# Mutating a nanobody against a YolD-like protein

A tryptophan on a helix was the landmark of the site studied here, on a YolD-like family protein from Paenibacillus. All structures and binding changes came from computational prediction, with nothing measured at the bench.

Target sequence: MFNRTCEPSAMINSTMNEAAWTQTSHVLEESLRRHLKVTLHLAGAEPEQEIRGFVTVINTYLEEIKFRAEDEWLWIKFSSIASAHT

Starting nanobody (VHH): QWQLVESGGGLVQAGGSLRLSCTASGFTVSFKLMGWYRQTAGNEREWVAAIFLSGRTEYADSVKGRFTISRDNAKNTVYLQMNSLKPEDTAVYYCAATLGIDPGGGDGEHYWGQGTPVTVSS

The two are predicted to dock like this:
């Protein structure tokens, strides 16, 4: 069963850190392209949440990724990703 | 509503330069695979350059070293700097947003601008 956020997308230009998105999107693209396991830091979690897994889809229309975590599939909004690393 | 507004085309002598602009509204350009294509009469559209979500760029062999794609996220605008122009660069240039970079995506998943004509005289 997929866990998906169904909130409408909004333009996020006023809250985006451009350098953070550049780094994050690079990691997402590399995970998809090279099948690399990566760690995502999710925004707004307390304590700060980290999840580890693989990006399997980048959907630029819905502005979300499909992510295979340890034993579940997740759809994660671009805006929910604070940072990412390998 | 998504909108792409292209500008900067025109007539230029061979060896000259032009900068094309493509301003988006309704979506964020850094959340899309953005690109430039060109088309001459009687031919299919030819890919020219792309800029990925991360800012990584790729170019067609015919324009490498002469053209540069770039992006200004604050202005939500993508550019194509065209230097050392040749008569064979004459075409209508189109800005495009590719709607996904998933493994199953195809070329039919583009949102196109109206095009801006470029003529390079010999």
């Amino acid at each position: 069963m997929f866990n998906r956020t169904c909130e409408p997308s909004a333009m996020i230009n006023s809250t985006m850190n451009e350098a953070a998105w550049t780094q994050t999107s690079h990691v997402l693209e590399e995970s998809l392209r090279r099948h690399l396991k990566v760690t995502l830091h999710l925004a707004g979690a307390e304590p700060e949440q980290e999840i580890r897994g693989f990006v399997t889809v980048i959907n630029t229309y819905l502005e979300e990724i499909k992510f295979r975590a340890e034993d579940e599939w997740l759809w994660i909004k671009f805006s929910s990703i604070a940072s990412a690393h390998t | 509503q998504w909108q792409l507004v292209e500008s900067g085309g025109g007539l230029v002598q061979a060896g000259g330069s032009l900068r094309l602009s493509c301003t988006a509204s309704g979506f964020t350009v850094s959340f899309k695979l953005m690109g430039w294509y060109r088309q001459t009469a009687g031919n299919e559209r030819e890919w020219v350059a792309a800029i990925f979500l991360s800012g990584r760029t790729e170019y067609a062999d015919s324009v490498k070293g002469r053209f540069t794609i770039s992006r200004d996220n604050a202005k939500n605008t993508v550019y194509l700097q065209m230097n050392s122009l040749k008569p064979e660069d004459t075409a209508v240039y189109y800005c495009a947003a590719t709607l996904g970079i998933d493994p199953g995506g195809g070329d039919g998943e583009h949102y196109w601008g109206q095009g801006t004509p470029v003529t390079v005289s010999s």

Residues are numbered sequentially along each chain, without an antibody numbering scheme. The tryptophan, target W21, met S30 and F31 in the binder's CDR1. Further along the helix, target S25, H26 and E29 met CDR2, while a neighboring strand and loop presented target I58 and T60 to CDR3. The binder's framework also took part, with W2 against target Y61 and N73 hydrogen bonded to target E18.

Each variant added one binder mutation to the template, meaning the best design so far, and was compared with it.

## K to V at position 32

Carrying K to V at position 32, the binder was predicted to bind more weakly than the template. In CDR1, K32 had rested against target T60, hydrogen bonded to its backbone and formed a salt bridge with target E63. The variant could not be placed reliably, plausibly because short, uncharged valine can supply neither polar interaction.

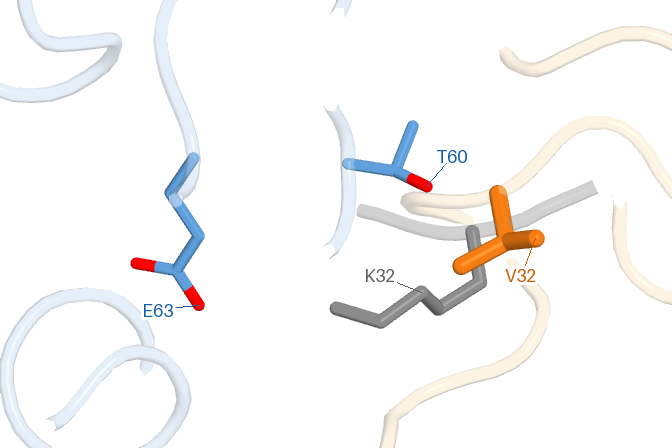
K to V at position 32, with the old side chain in gray, the new one in orange and target T60 and E63 in blue. The close-ups each come from a single predicted structure, whose polar contacts are dashed; the text goes by what most predictions agree on, which may be fewer bonds.

## S to K at position 54

With S to K at position 54, predicted affinity sank below the template's. This CDR2 serine had nestled against target S25 and H26, hydrogen bonding to target E29 through its side chain and to S25 and E29 through its backbone. No dependable pose emerged for lysine, which lacks the hydroxyl and may have been too long.

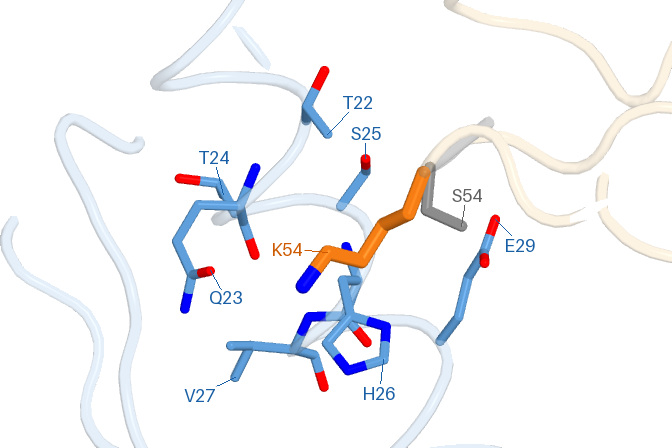
S to K at position 54, laid onto the earlier design's pose, near target S25, H26 and E29.

## S to Y at position 54

Modelling S to Y at position 54 suggested poorer binding, and left the pose uncertain. Tyrosine has a hydroxyl, but carries it beyond a large ring, probably too far out to reproduce serine's bond to target E29.

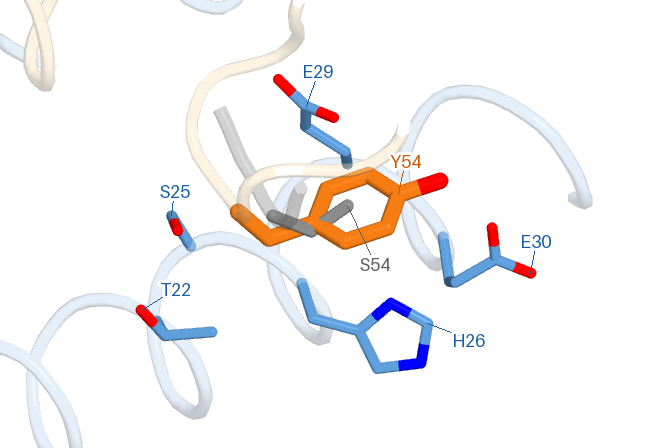
S to Y at position 54, with target residues including S25, H26 and E29.

## G to P at position 108

With G to P at position 108, the binder formed a stronger predicted interaction than the template. Neither residue at this CDR3 position touched the target consistently, so contacts did not explain the gain. Proline restricts the backbone far more than glycine and may have steadied the loop. This variant became the template.

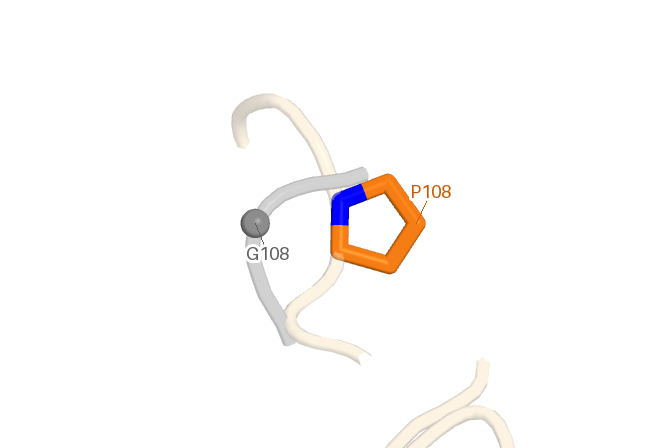
G to P at position 108, with the old binder laid onto the new pose and no target residue close enough to draw.

## L to Y at position 53

The computed affinity of the variant with L to Y at position 53 fell far below the template's. In CDR2, L53 had lain against target T60 and F78 while its backbone hydrogen bonded to target E29. The variant had no trustworthy pose, suggesting that a larger, more polar side chain did not suit that space.

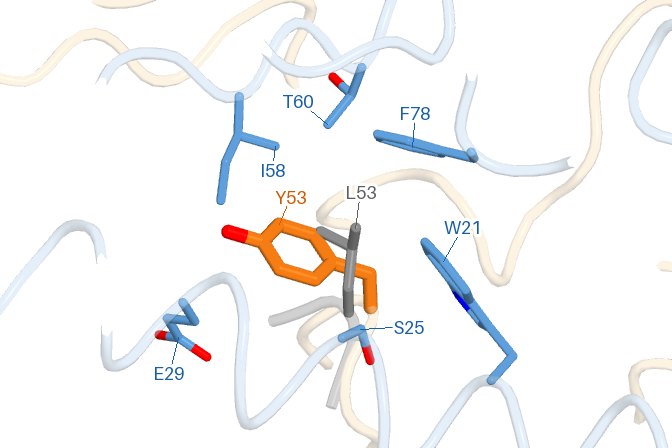
L to Y at position 53, among target W21, E29, I58, T60 and F78.

## L to S at position 99

Evaluating L to S at position 99 pointed to poorer predicted binding. This CDR3 leucine had hydrogen bonded to target T60 through its backbone. Serine could in principle do the same, yet the binder's placement became uncertain, so the leucine side chain may have helped position the loop.

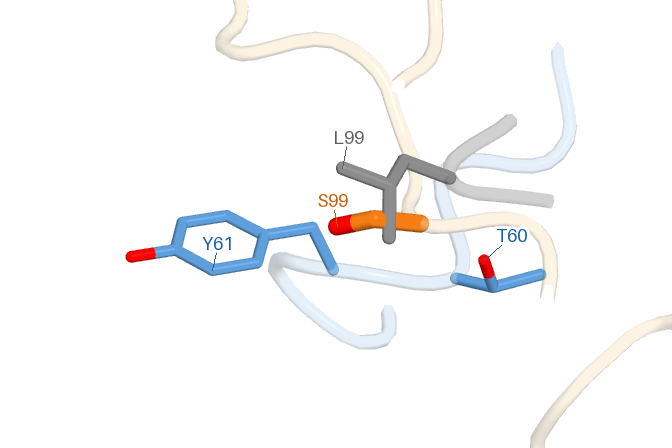
L to S at position 99, beside target T60 and Y61.

## F to Y at position 52

Carrying F to Y at position 52, the binder was expected to hold the target more tightly than the template did. Both rings at this CDR2 position leaned on target E29, and the added hydroxyl may have suited that polar neighbor. Elsewhere, the backbones of binder L99 and target Y61 gained a hydrogen bond, hinting at an indirect benefit. The mutation joined P108 in the template.

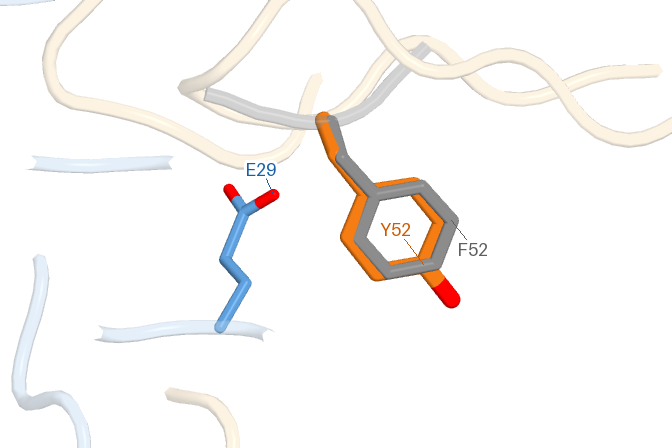
F to Y at position 52, next to target E29.

## D to A at position 102

After D to A at position 102, predicted affinity dropped far below the template's. The CDR3 aspartate had pressed against target V57, whereas alanine only grazed target T56 and V57. Binder L99 also lost its backbone hydrogen bonds with target T60 and Y61, and binder L53 lost contact with T60. The aspartate may therefore have supported the shape of the wider loop.

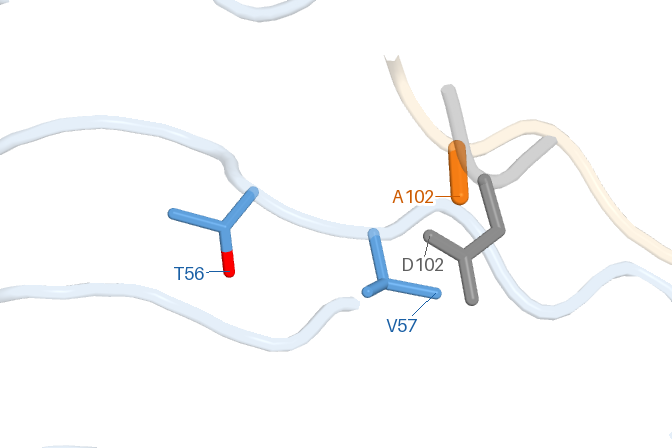
D to A at position 102, beside target T56 and V57.

## K to H at position 32

Modelling K to H at position 32 suggested much poorer binding, with no convincing pose. Histidine is polar, but shorter than lysine and mostly neutral. Like valine, it probably could not both reach the backbone of target T60 and pair with target E63.

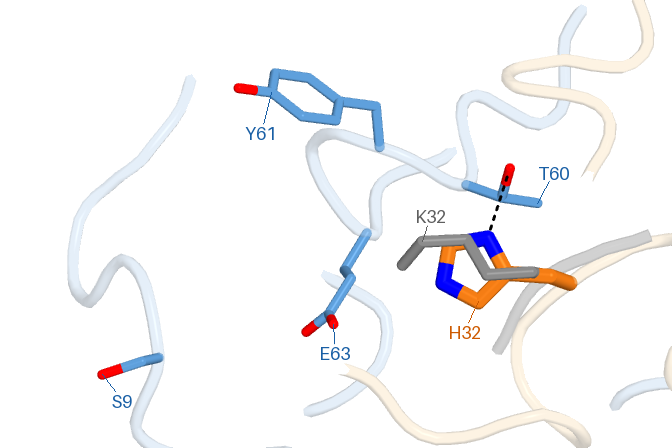
K to H at position 32, with target S9, T60, Y61 and E63.

## T to L at position 98

With T to L at position 98, the binder's computed interaction was far weaker than the template's. T98, early in CDR3, had offered a backbone hydrogen bond to target T60, and the variant found no reliable placement. Replacing a small, branched, polar residue with leucine may have disturbed the base of the loop.

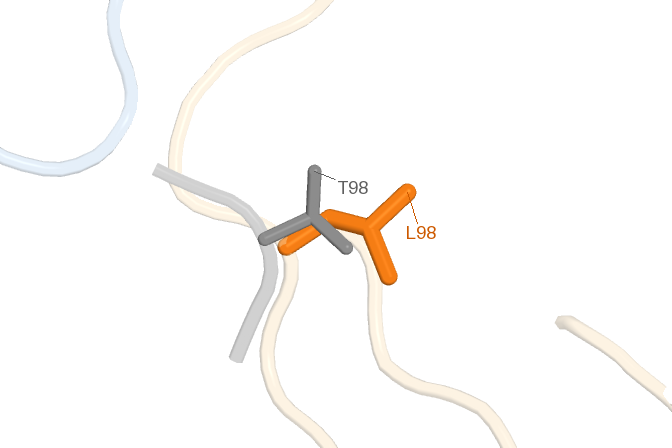
T to L at position 98, with no target residue near enough to draw.

## L to I at position 53

The variant with L to I at position 53 had a predicted affinity far below the template's. Leucine's contacts with target T60 and F78 gave way to an uncertain pose. Isoleucine is equally large and similarly hydrophobic but branches closer to the backbone, so shape appeared to matter here.

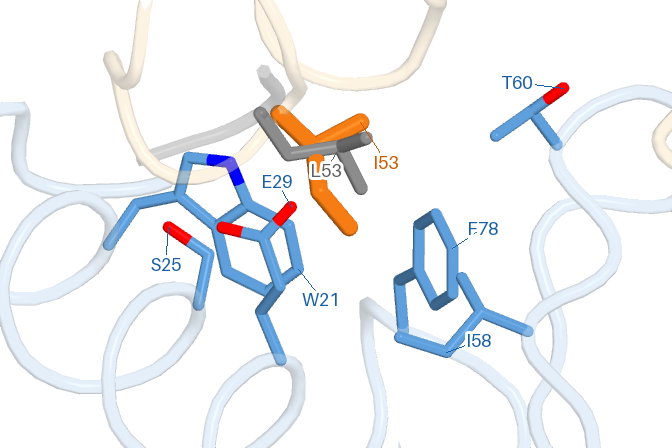
L to I at position 53, near target W21, E29, I58, T60 and F78.

## P to L at position 103

Calculations on P to L at position 103 suggested poorer binding. Both residues at this CDR3 position sat against target L32, but binder L53 lost its contact with target T60. Proline's rigidity may have contributed something that a hydrophobic contact alone could not replace.

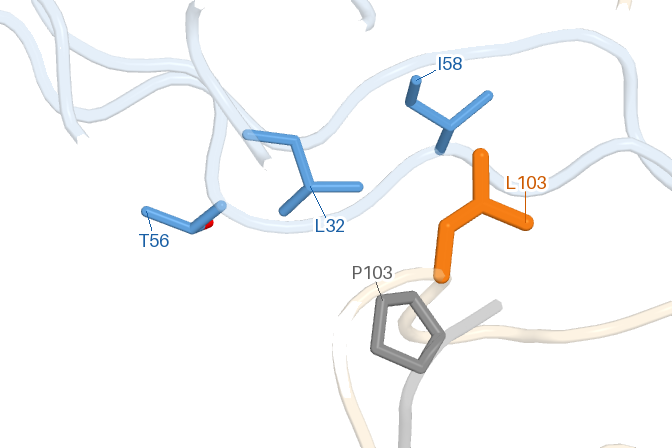
P to L at position 103, with target L32, T56 and I58.

## G to E at position 26

Carrying G to E at position 26, the binder was predicted to bind far more weakly than the template and could not be placed with confidence. This CDR1 glycine had only brushed target P8 and S9, too little to explain the loss. Glycine permits backbone angles that other residues resist, which the loop may have needed.

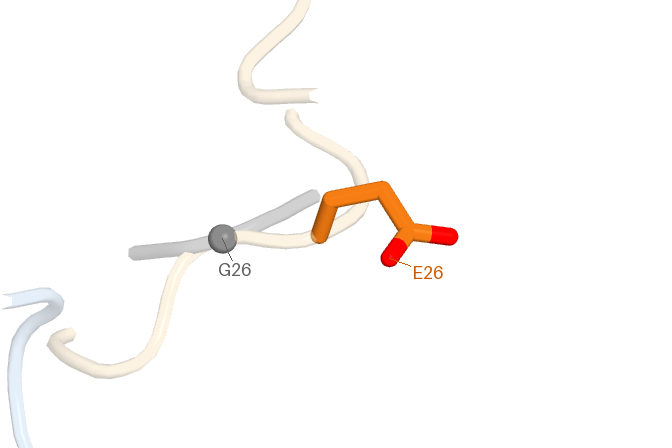
G to E at position 26, laid onto the earlier design's pose, with no target residue close enough to draw.

## S to L at position 54

With S to L at position 54, modelled affinity sank far below the template's, and no clear pose remained. Leucine could not replace serine's side-chain hydrogen bond to target E29. Charged, aromatic and aliphatic replacements had all fared worse, consistent with a need for a small polar residue against the helix.

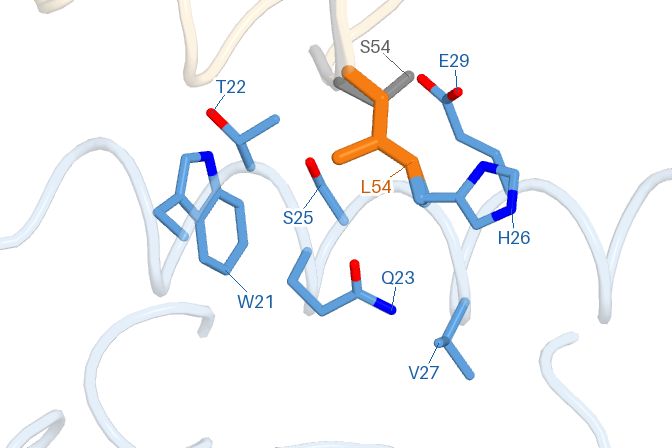
S to L at position 54, near target W21, S25, H26 and E29.

## F to Y at position 31

Modelling F to Y at position 31 suggested essentially unchanged binding. The CDR1 phenylalanine had touched target I12, W21, E63 and F78, and tyrosine kept all but I12. That contact therefore seemed dispensable, but the hydroxyl brought no evident advantage, and the template retained F31.

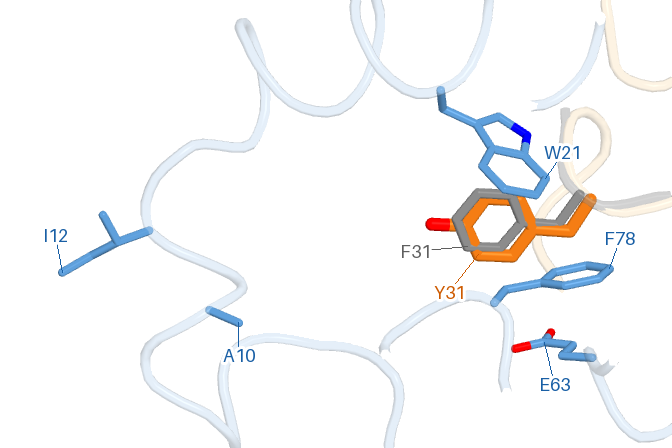
F to Y at position 31, among target A10, I12, W21, E63 and F78.

## L to T at position 53

Bearing L to T at position 53, the binder formed a far weaker predicted interaction than the template, without a dependable pose. Threonine is smaller and more polar than leucine and branches early, like isoleucine. It probably could not reproduce leucine's fit beside target T60 and F78.

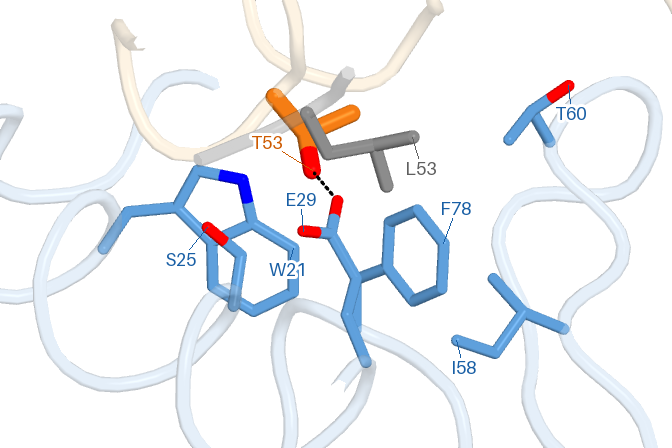
L to T at position 53, with target W21, E29, I58, T60 and F78.

## F to K at position 31

After F to K at position 31, predicted affinity rose above the template's. Lysine kept the contacts with target W21 and F78 while giving up those with target I12 and E63. Its hydrocarbon stem can lie along aromatic rings, and its positive charge may have suited both those rings and the nearby E63, although no salt bridge appeared. K31 was carried forward.

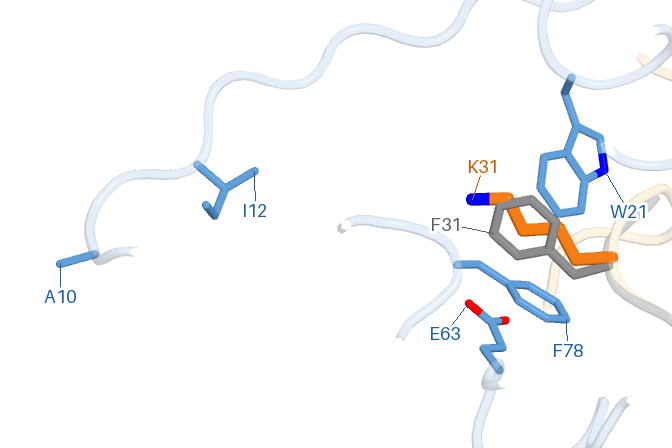
F to K at position 31, among target A10, I12, W21, E63 and F78.

## G to S at position 100

Evaluating G to S at position 100 pointed to much better predicted binding. Glycine and serine alike only skimmed target I58, N59 and T60, and binder L53 lost its contact with T60, so the contacts did not account for the gain. Serine may have limited the flexibility of CDR3 along the target strand. S100 entered the template.

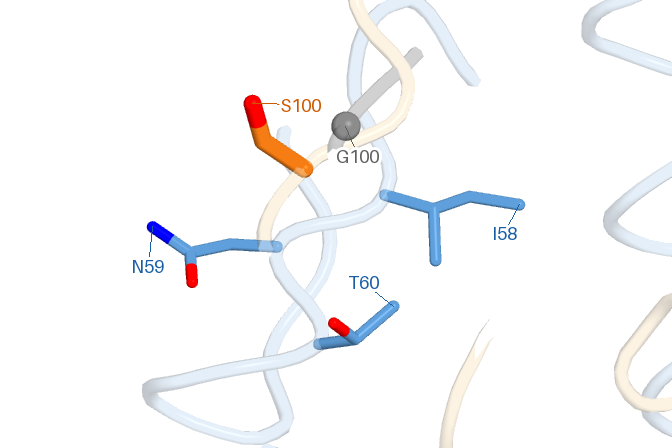
G to S at position 100, alongside target I58, N59 and T60.

## Y to N at position 52

Carrying Y to N at position 52, the binder was predicted to bind far more weakly than the template. Asparagine stayed against target E29 and even added a hydrogen bond to it. Binder L53 also gained packing against E29, while binder K31 lost a contact it had made with target E63 in the template. The new contacts apparently could not make up for removing the aromatic ring.

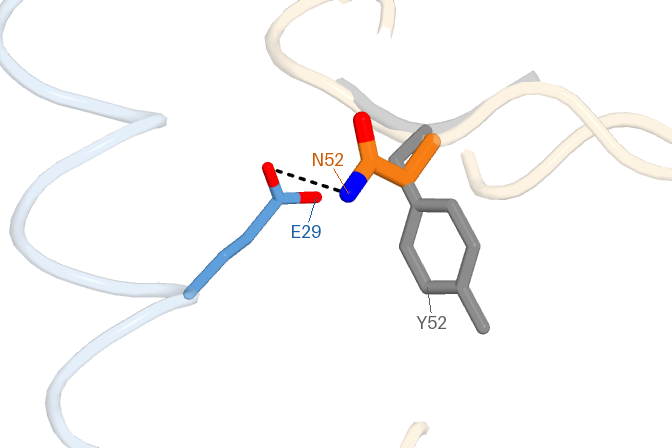
Y to N at position 52, next to target E29.

## The final design

The best design combined F to K at position 31, F to Y at position 52, G to S at position 100 and G to P at position 108. It was predicted to bind far better than the starting nanobody, with a confidently modelled interface.

Final sequence: QWQLVESGGGLVQAGGSLRLSCTASGFTVSKKLMGWYRQTAGNEREWVAAIYLSGRTEYADSVKGRFTISRDNAKNTVYLQMNSLKPEDTAVYYCAATLSIDPGGGDPEHYWGQGTPVTVSS

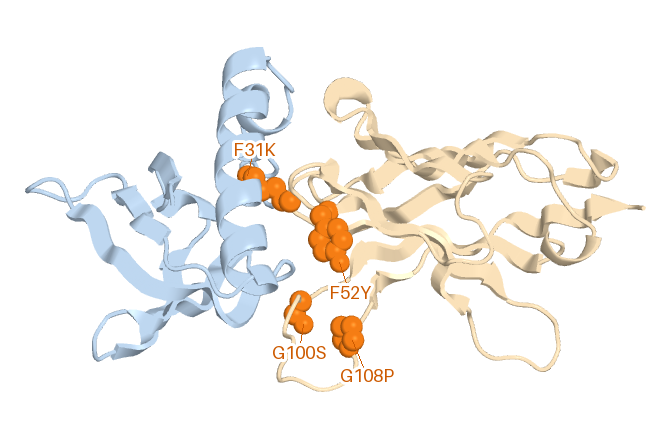
The final complex, with the target in pale blue, the binder in pale orange and side chains that differ from the start as orange spheres.

## What this target wants from a binder

In CDR1, the predictions favored lysine at position 32, long and charged enough to link target T60 and E63. Position 31, facing target W21 and F78, accepted either aromatic residue tried but did better with lysine. In CDR2, they favored an aromatic ring at 52, preferably tyrosine, against target E29, leucine at 53 against target F78, and a small serine at 54 hydrogen bonded to the helix.

CDR3 lay along the target's strand and loop, with backbone hydrogen bonds from binder T98, L99 and I101 to the stretch containing target I58, T60 and Y61. Here the predictions favored keeping T98, L99, D102 and P103, and replacing the glycines at 100 and 108 with serine and proline, perhaps to steady the loop.

The same predictions argued against adding bulk at binder position 54, reshaping leucine 53, trading lysine 32 for a shorter neutral residue, or giving up the ring at 52 for a hydrogen bond. Nor did they favor replacing every glycine: position 26 hardly met the target, yet glutamate there brought a large loss in predicted binding.